A binder for this site on a GNAT family N-acetyltransferase from Bacillales had to meet two chemical demands: pairing with the backbone hydrogen-bonding groups along a strand edge, and covering hydrophobic and aromatic side chains bordered by charged ones. Every structure and binding outcome described here was computed, not measured.

Target sequence: MKNDETYILAIFDKNNQHIGMIDLVTIRRGIFQWGECGYFIHNQFWRNGYAYEALRKTLYIADKELEFHRLESHVNLDNDPSIKLLQKSGFEYECTRKNFIYEFEQWTDNHIYYINFDDNNNQQN

Starting minibinder, 81 residues: SFLRIPLMRRGKIKLTPEERAENIKRMEEIIAAVRRQIEATEDPRERAQLEMALAIYERLLAMLRAGDDSGVTGREVEVED

The two are predicted to dock like this:
Amino acid sequence: MKNDETYILAIFDKNNQHIGMIDLVTIRRGIFQWGECGYFIHNQFWRNGYAYEALRKTLYIADKELEFHRLESHVNLDNDPSIKLLQKSGFEYECTRKNFIYEFEQWTDNHIYYINFDDNNNQQN
Amino acid sequence: SFLRIPLMRRGKIKLTPEERAENIKRMEEIIAAVRRQIEATEDPRERAQLEMALAIYERLLAMLRAGDDSGVTGREVEVED
Repeated sequence: MKNDETYILAIFDKNNQHIGMIDLVTIRRGIFQWGECGYFIHNQFWRNGYAYEALRKTLYIADKELEFHRLESHVNLDNDPSIKLLQKSGFEYECTRKNFIYEFEQWTDNHIYYINFDDNNNQQN
Repeated sequence: SFLRIPLMRRGKIKLTPEERAENIKRMEEIIAAVRRQIEATEDPRERAQLEMALAIYERLLAMLRAGDDSGVTGREVEVED
């Protein structure tokens, strides 16, 4: 059973350009096997499918190499690009948490998206 | 692609010397690549984003070199067009 705290995955294209970063944080092992997935793509590289490709590869790593059961991603209510990316990648909406994360000098509401990896393959299509 | 996973206890991580050395080398390579990209980037907004990523990677490298209890693994994910 893994006992880890953080993973940072640097995203590069074939020309060795740094595209962005995905992190796996807030890891809880033991009976949970949970993690939180966050990402950041440099503005000039959005719309090239890089975020989706990188997230798919990260999900494979999380599932098969790191043996997570569940990942969550927490997004601001007006972050439509991230919401669409998560949905396309197989994450499902679970709930909205009020005043959940301190950002932009205030406590912000966040949608909680999740994906569970076991034999229940609900993320297809 | 191969991912090296640090072994961690609750609130701590302990890497073997070999794991630590490999993570340090990987982070140094990532940092070098980002620095080169920053030097080639003229747009101030694009540079600022790269500099933010660089600061994160430099902090992680410093933790690894200090033998910090926190577990962090630097990793590349290559994307295709």

In the starting model, the binder's strand paired with the backbone of target Ala10 and Phe12. Its first helix lay over target Phe12 and His18, and its second reached Met21, Phe40 and His42. All swaps were made in the binder.

The first mutant, isoleucine 5 to leucine, had no predicted effect on affinity. Ile5, in a loop, had rested against target Tyr7, whereas leucine found no stable partner, suggesting that this contact contributed little. The starting design was retained.

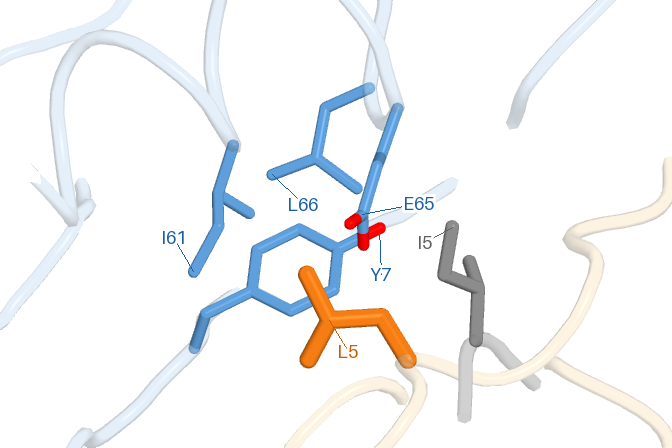
Isoleucine 5 to leucine near target Tyr7, with the old binder overlaid on the new pose; the old side chain is gray, the new orange and target residues blue. Each close-up shows one of several predicted models, with close polar atoms joined by dashes; a bond that most other predictions lack is treated as absent in the text.

Swapping alanine 33 to proline would probably improve binding. Both residues touched target Phe12 from the first helix, but the pose shifted: binder Val34 also reached Phe12, Ile13 met target Asn3, and Gly71 paired with the backbone of target Glu5, while Gln49 left Phe40. Proline's rigid ring may have reseated the helix. This mutant became the best design so far.

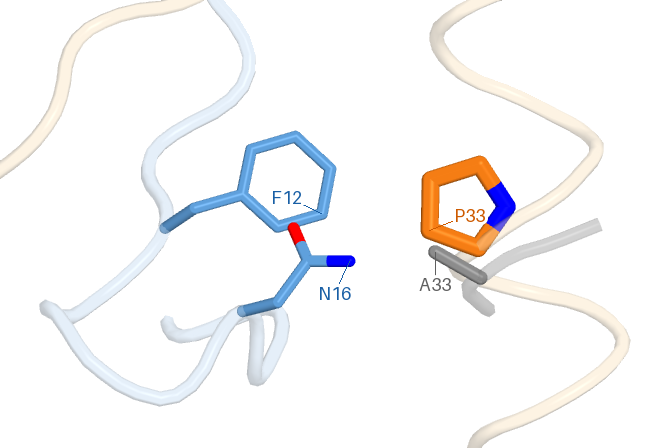
Alanine 33 to proline beside target Phe12 and Asn16.

For arginine 10 to asparagine, the predicted result was much poorer binding. The swap removed a positive charge from a loop, but neither residue held a steady target contact, leaving the loss unexplained.

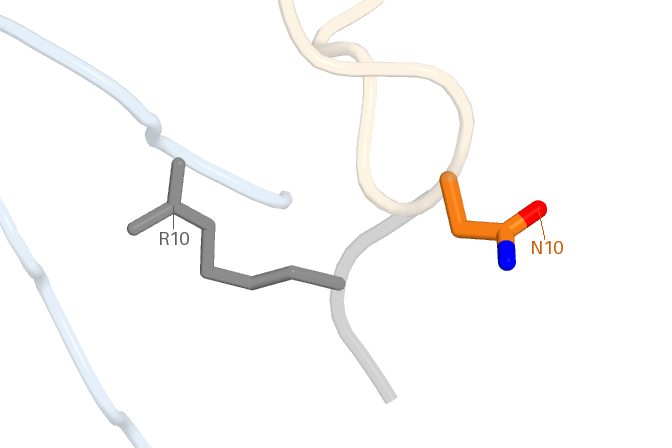
Arginine 10 to asparagine, with the old binder overlaid on the new pose and no target residue nearby.

In the glycine 71 to glutamate mutant, predicted affinity fell sharply. Gly71 had hydrogen-bonded to the backbone of target Glu5 and Thr6, whereas the mutant could not be placed reliably. The loop may have needed glycine's flexibility, or the new carboxylate may have been repelled by target Asp4 and Glu5.

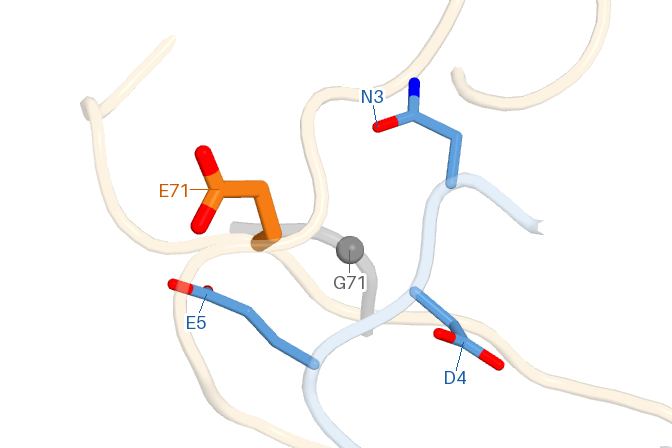
Glycine 71 to glutamate, overlaid on the earlier pose near target Asn3, Asp4 and Glu5.

Aspartate 69 to histidine was predicted to reduce binding. Neither loop residue engaged the target steadily, yet the pose moved. Binder Leu3 gained target Ile11, Tyr50 and Glu53, while Ile13, Gln49 and Tyr57 lost Asn3, Asn43 and Ile8, respectively. The effect was probably indirect.

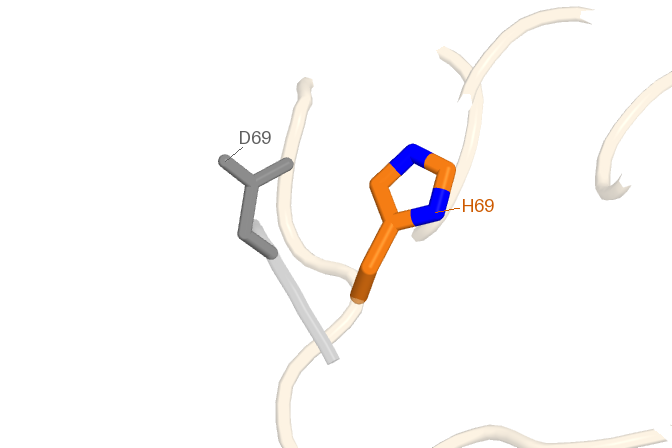
Aspartate 69 to histidine, with the old binder overlaid on the new pose and no target residue nearby.

The expected effect of valine 77 to leucine was detrimental. Leucine preserved the strand's hydrogen bonds to target Ala10 and Phe12 and its contact with Leu9, but lost Lys57. Compact, beta-branched valine apparently fitted better between the target's strand and helix.

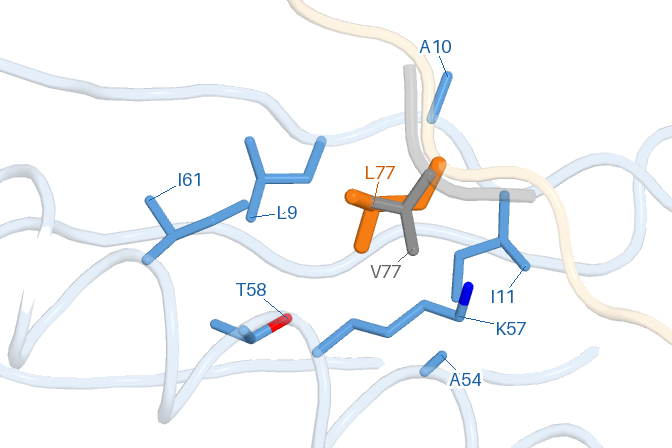
Valine 77 to leucine among target Leu9, Ile11, Ala54 and Lys57.

Changing glutamine 37 to asparagine would probably compromise binding severely. From the first helix, Gln37 had lain against target Gln17 and His18 and hydrogen-bonded to the His18 backbone. The mutant had no dependable pose, plausibly because an amide one methylene shorter could not reach that backbone.

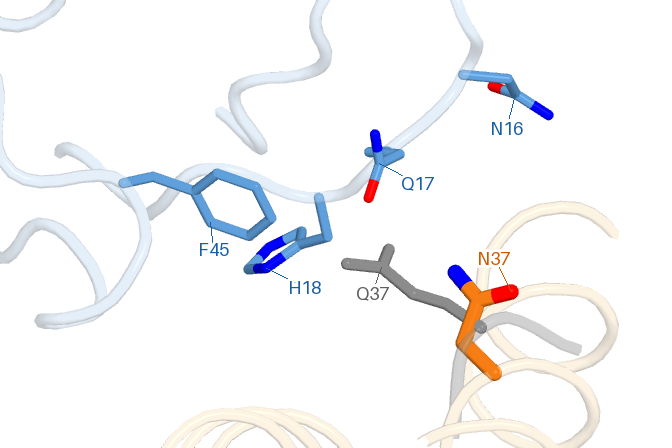
Glutamine 37 to asparagine, overlaid on the earlier pose near target Gln17 and His18.

Isoleucine 5 to leucine, now made alongside Pro33, gave much poorer predicted binding. Ile5 no longer had a stable target partner, yet the mutant's placement became uncertain. The contacts did not explain why a previously neutral swap mattered in this background.

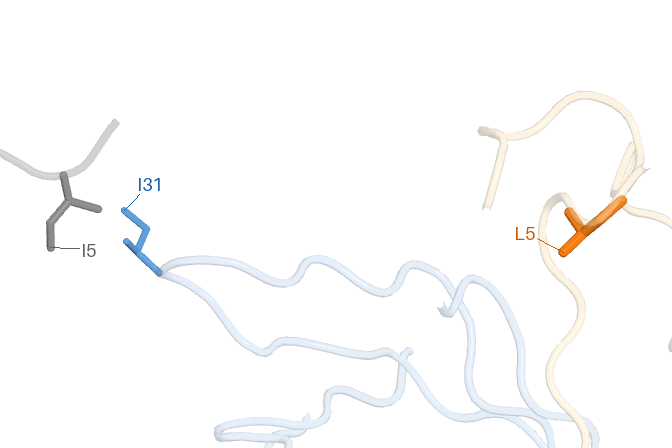
Isoleucine 5 to leucine, overlaid on the earlier pose near target Ile31.

With proline 33 to leucine, modelled affinity dropped steeply. Pro33 had sat against target Phe12, and no convincing pose emerged with leucine. Since alanine and proline were both accommodated, the space beside that ring probably suited only compact residues.

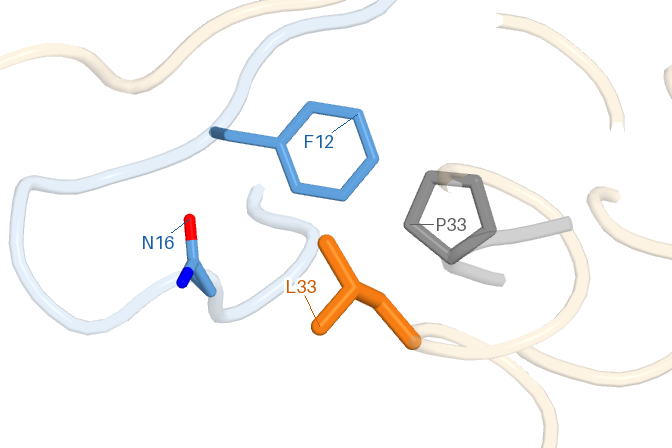
Proline 33 to leucine beside target Phe12 and Asn16.

Methionine 8 to glycine was predicted to reduce binding greatly, although neither residue made a lasting target contact and binder Asp81 gained one with target Tyr50. Glycine may have loosened the loop, but the interface offered no explanation.

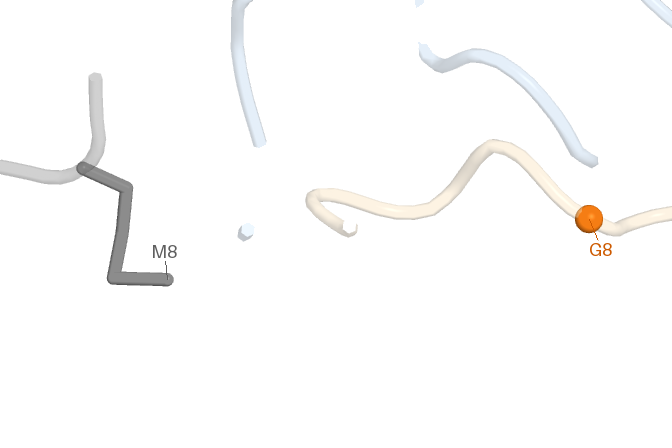
Methionine 8 to glycine, with the old binder overlaid on the new pose and no target residue nearby.

The computed effect of isoleucine 30 to phenylalanine was strongly detrimental. Ile30, in the first helix, had covered target Ala10, and the mutant yielded no reliable complex. An aromatic ring was probably too bulky where the helix crossed the target's sheet.

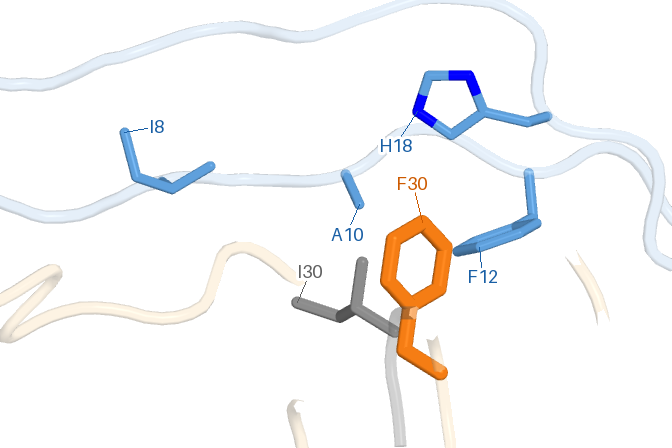
Isoleucine 30 to phenylalanine, overlaid on the earlier pose near target Ile8, Ala10, Phe12 and His18.

Swapping valine 34 to alanine would probably weaken binding greatly. Val34 had bridged target Phe12 and His18, whereas the mutant's pose was uncertain. A lone methyl group likely left the space between those rings underfilled.

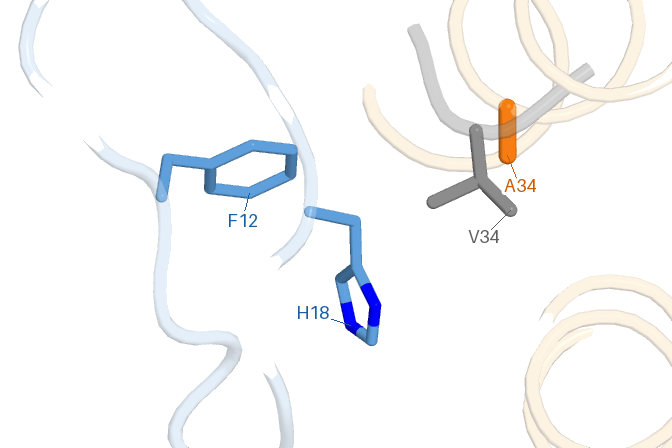
Valine 34 to alanine, overlaid on the earlier pose near target Phe12 and His18.

For glycine 74 to valine, the predicted result was greatly improved binding. Both strand residues only grazed target Ile8. Elsewhere, binder Phe2 gained target Phe40, and Arg4 gained Ile101 and a salt bridge to Glu103, while Tyr57 and Leu60 left Ile8 and Gly71 lost its bond to Glu5. Valine may have stiffened the strand or supported the binder's own fold. This mutant, retaining Pro33, became the best design so far.

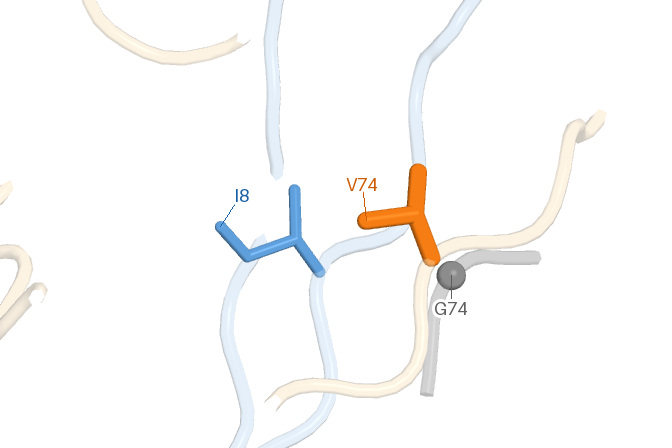
Glycine 74 to valine beside target Ile8.

In the arginine 75 to lysine mutant, predicted affinity stayed level. Lysine lost contact with target Ile61 but preserved the backbone bonds to Ile8 and Ala10, the contact with Leu9 and the salt bridge to Glu65. Either long cation seemed adequate on this strand, and Arg75 was retained.

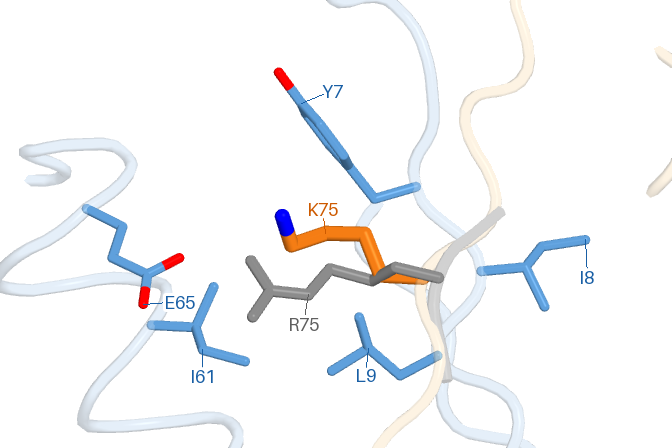
Arginine 75 to lysine near target Leu9, Ile61 and Glu65.

Valine 74 to threonine was predicted to reduce binding sharply. Threonine likewise only brushed target Ile8, but binder Arg4 and Gln49 lost hydrogen bonds to target Asn110 and Asn43, respectively. Because threonine is also beta-branched, valine's advantage probably depended on being nonpolar as well as on its shape.

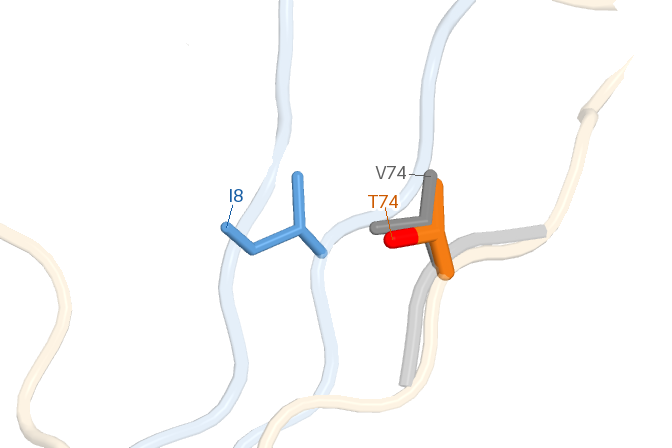
Valine 74 to threonine beside target Ile8.

The expected effect of isoleucine 5 to arginine was detrimental. Neither residue had a steady target partner, but neighboring Arg4 lost its hydrogen bond to target Asn110, and binder Gln49 left Phe40. The added charge may have disturbed the loop.

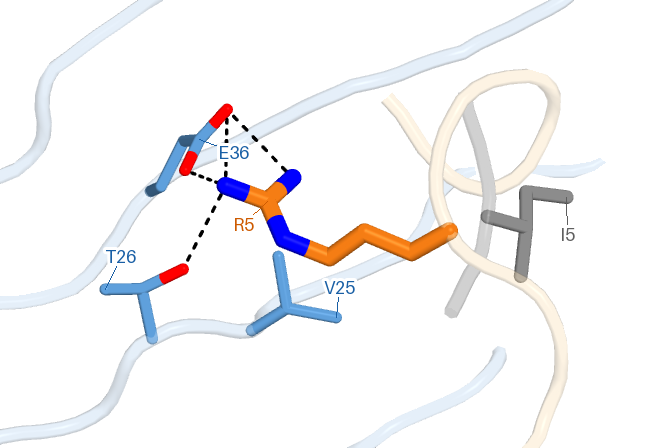
Isoleucine 5 to arginine near target Val25, Thr26 and Glu36, with the old binder overlaid on the new pose.

Changing arginine 4 to histidine would probably leave binding about the same. Arg4 had touched target Ile101, formed a salt bridge with Glu103, and hydrogen-bonded to Asn110 and the His74 backbone. Histidine merely skimmed target Asp23, Val25 and Glu36, so that network appeared dispensable and was unlikely to explain the benefit of Val74. Arg4 was retained.

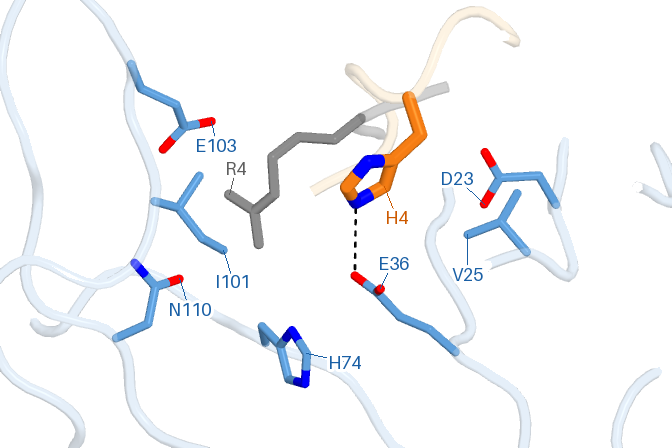
Arginine 4 to histidine among target Asp23, Glu36, Ile101, Glu103 and Asn110.

The best design overall combined alanine 33 to proline with glycine 74 to valine. Its interface was modelled with confidence, and its predicted binding was far better than that of the starting design.

Final sequence: SFLRIPLMRRGKIKLTPEERAENIKRMEEIIAPVRRQIEATEDPRERAQLEMALAIYERLLAMLRAGDDSGVTVREVEVED

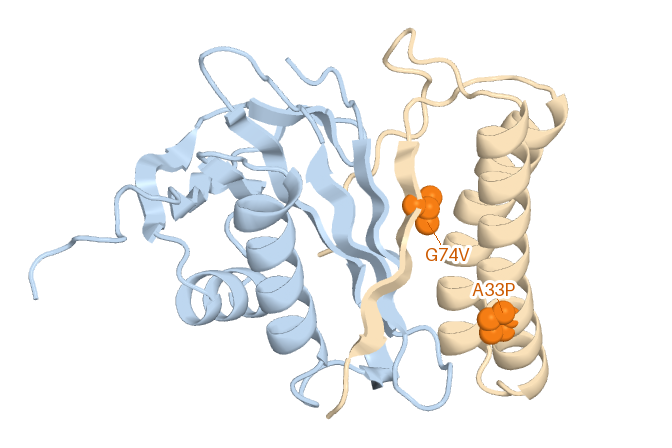
The final complex, with the target pale blue, the binder pale orange and the changed side chains as orange spheres.

The predictions favored a binder strand paired along target Thr6, Ile8, Ala10 and Phe12, with glycine leading into it at position 71, nonpolar valine at 74, arginine or lysine at 75 facing target Glu65, and valine at 77. Over target Ala10, Phe12 and His18, they favored a closely fitted helix: isoleucine at 30, compact proline at 33, valine at 34, and glutamine at 37 to reach the target backbone. Binder Gln49, Leu50, Met52, Ile56 and Tyr57 completed the modelled interface but were not varied.

The predictions disfavored extra bulk at binder positions 30, 33 and 77, shorter side chains at 34 and 37, glutamate at 71 and a hydroxyl at 74. They also favored keeping loop residues Ile5, Met8, Arg10 and Asp69, whose side chains mattered despite lacking steady target contacts when swapped.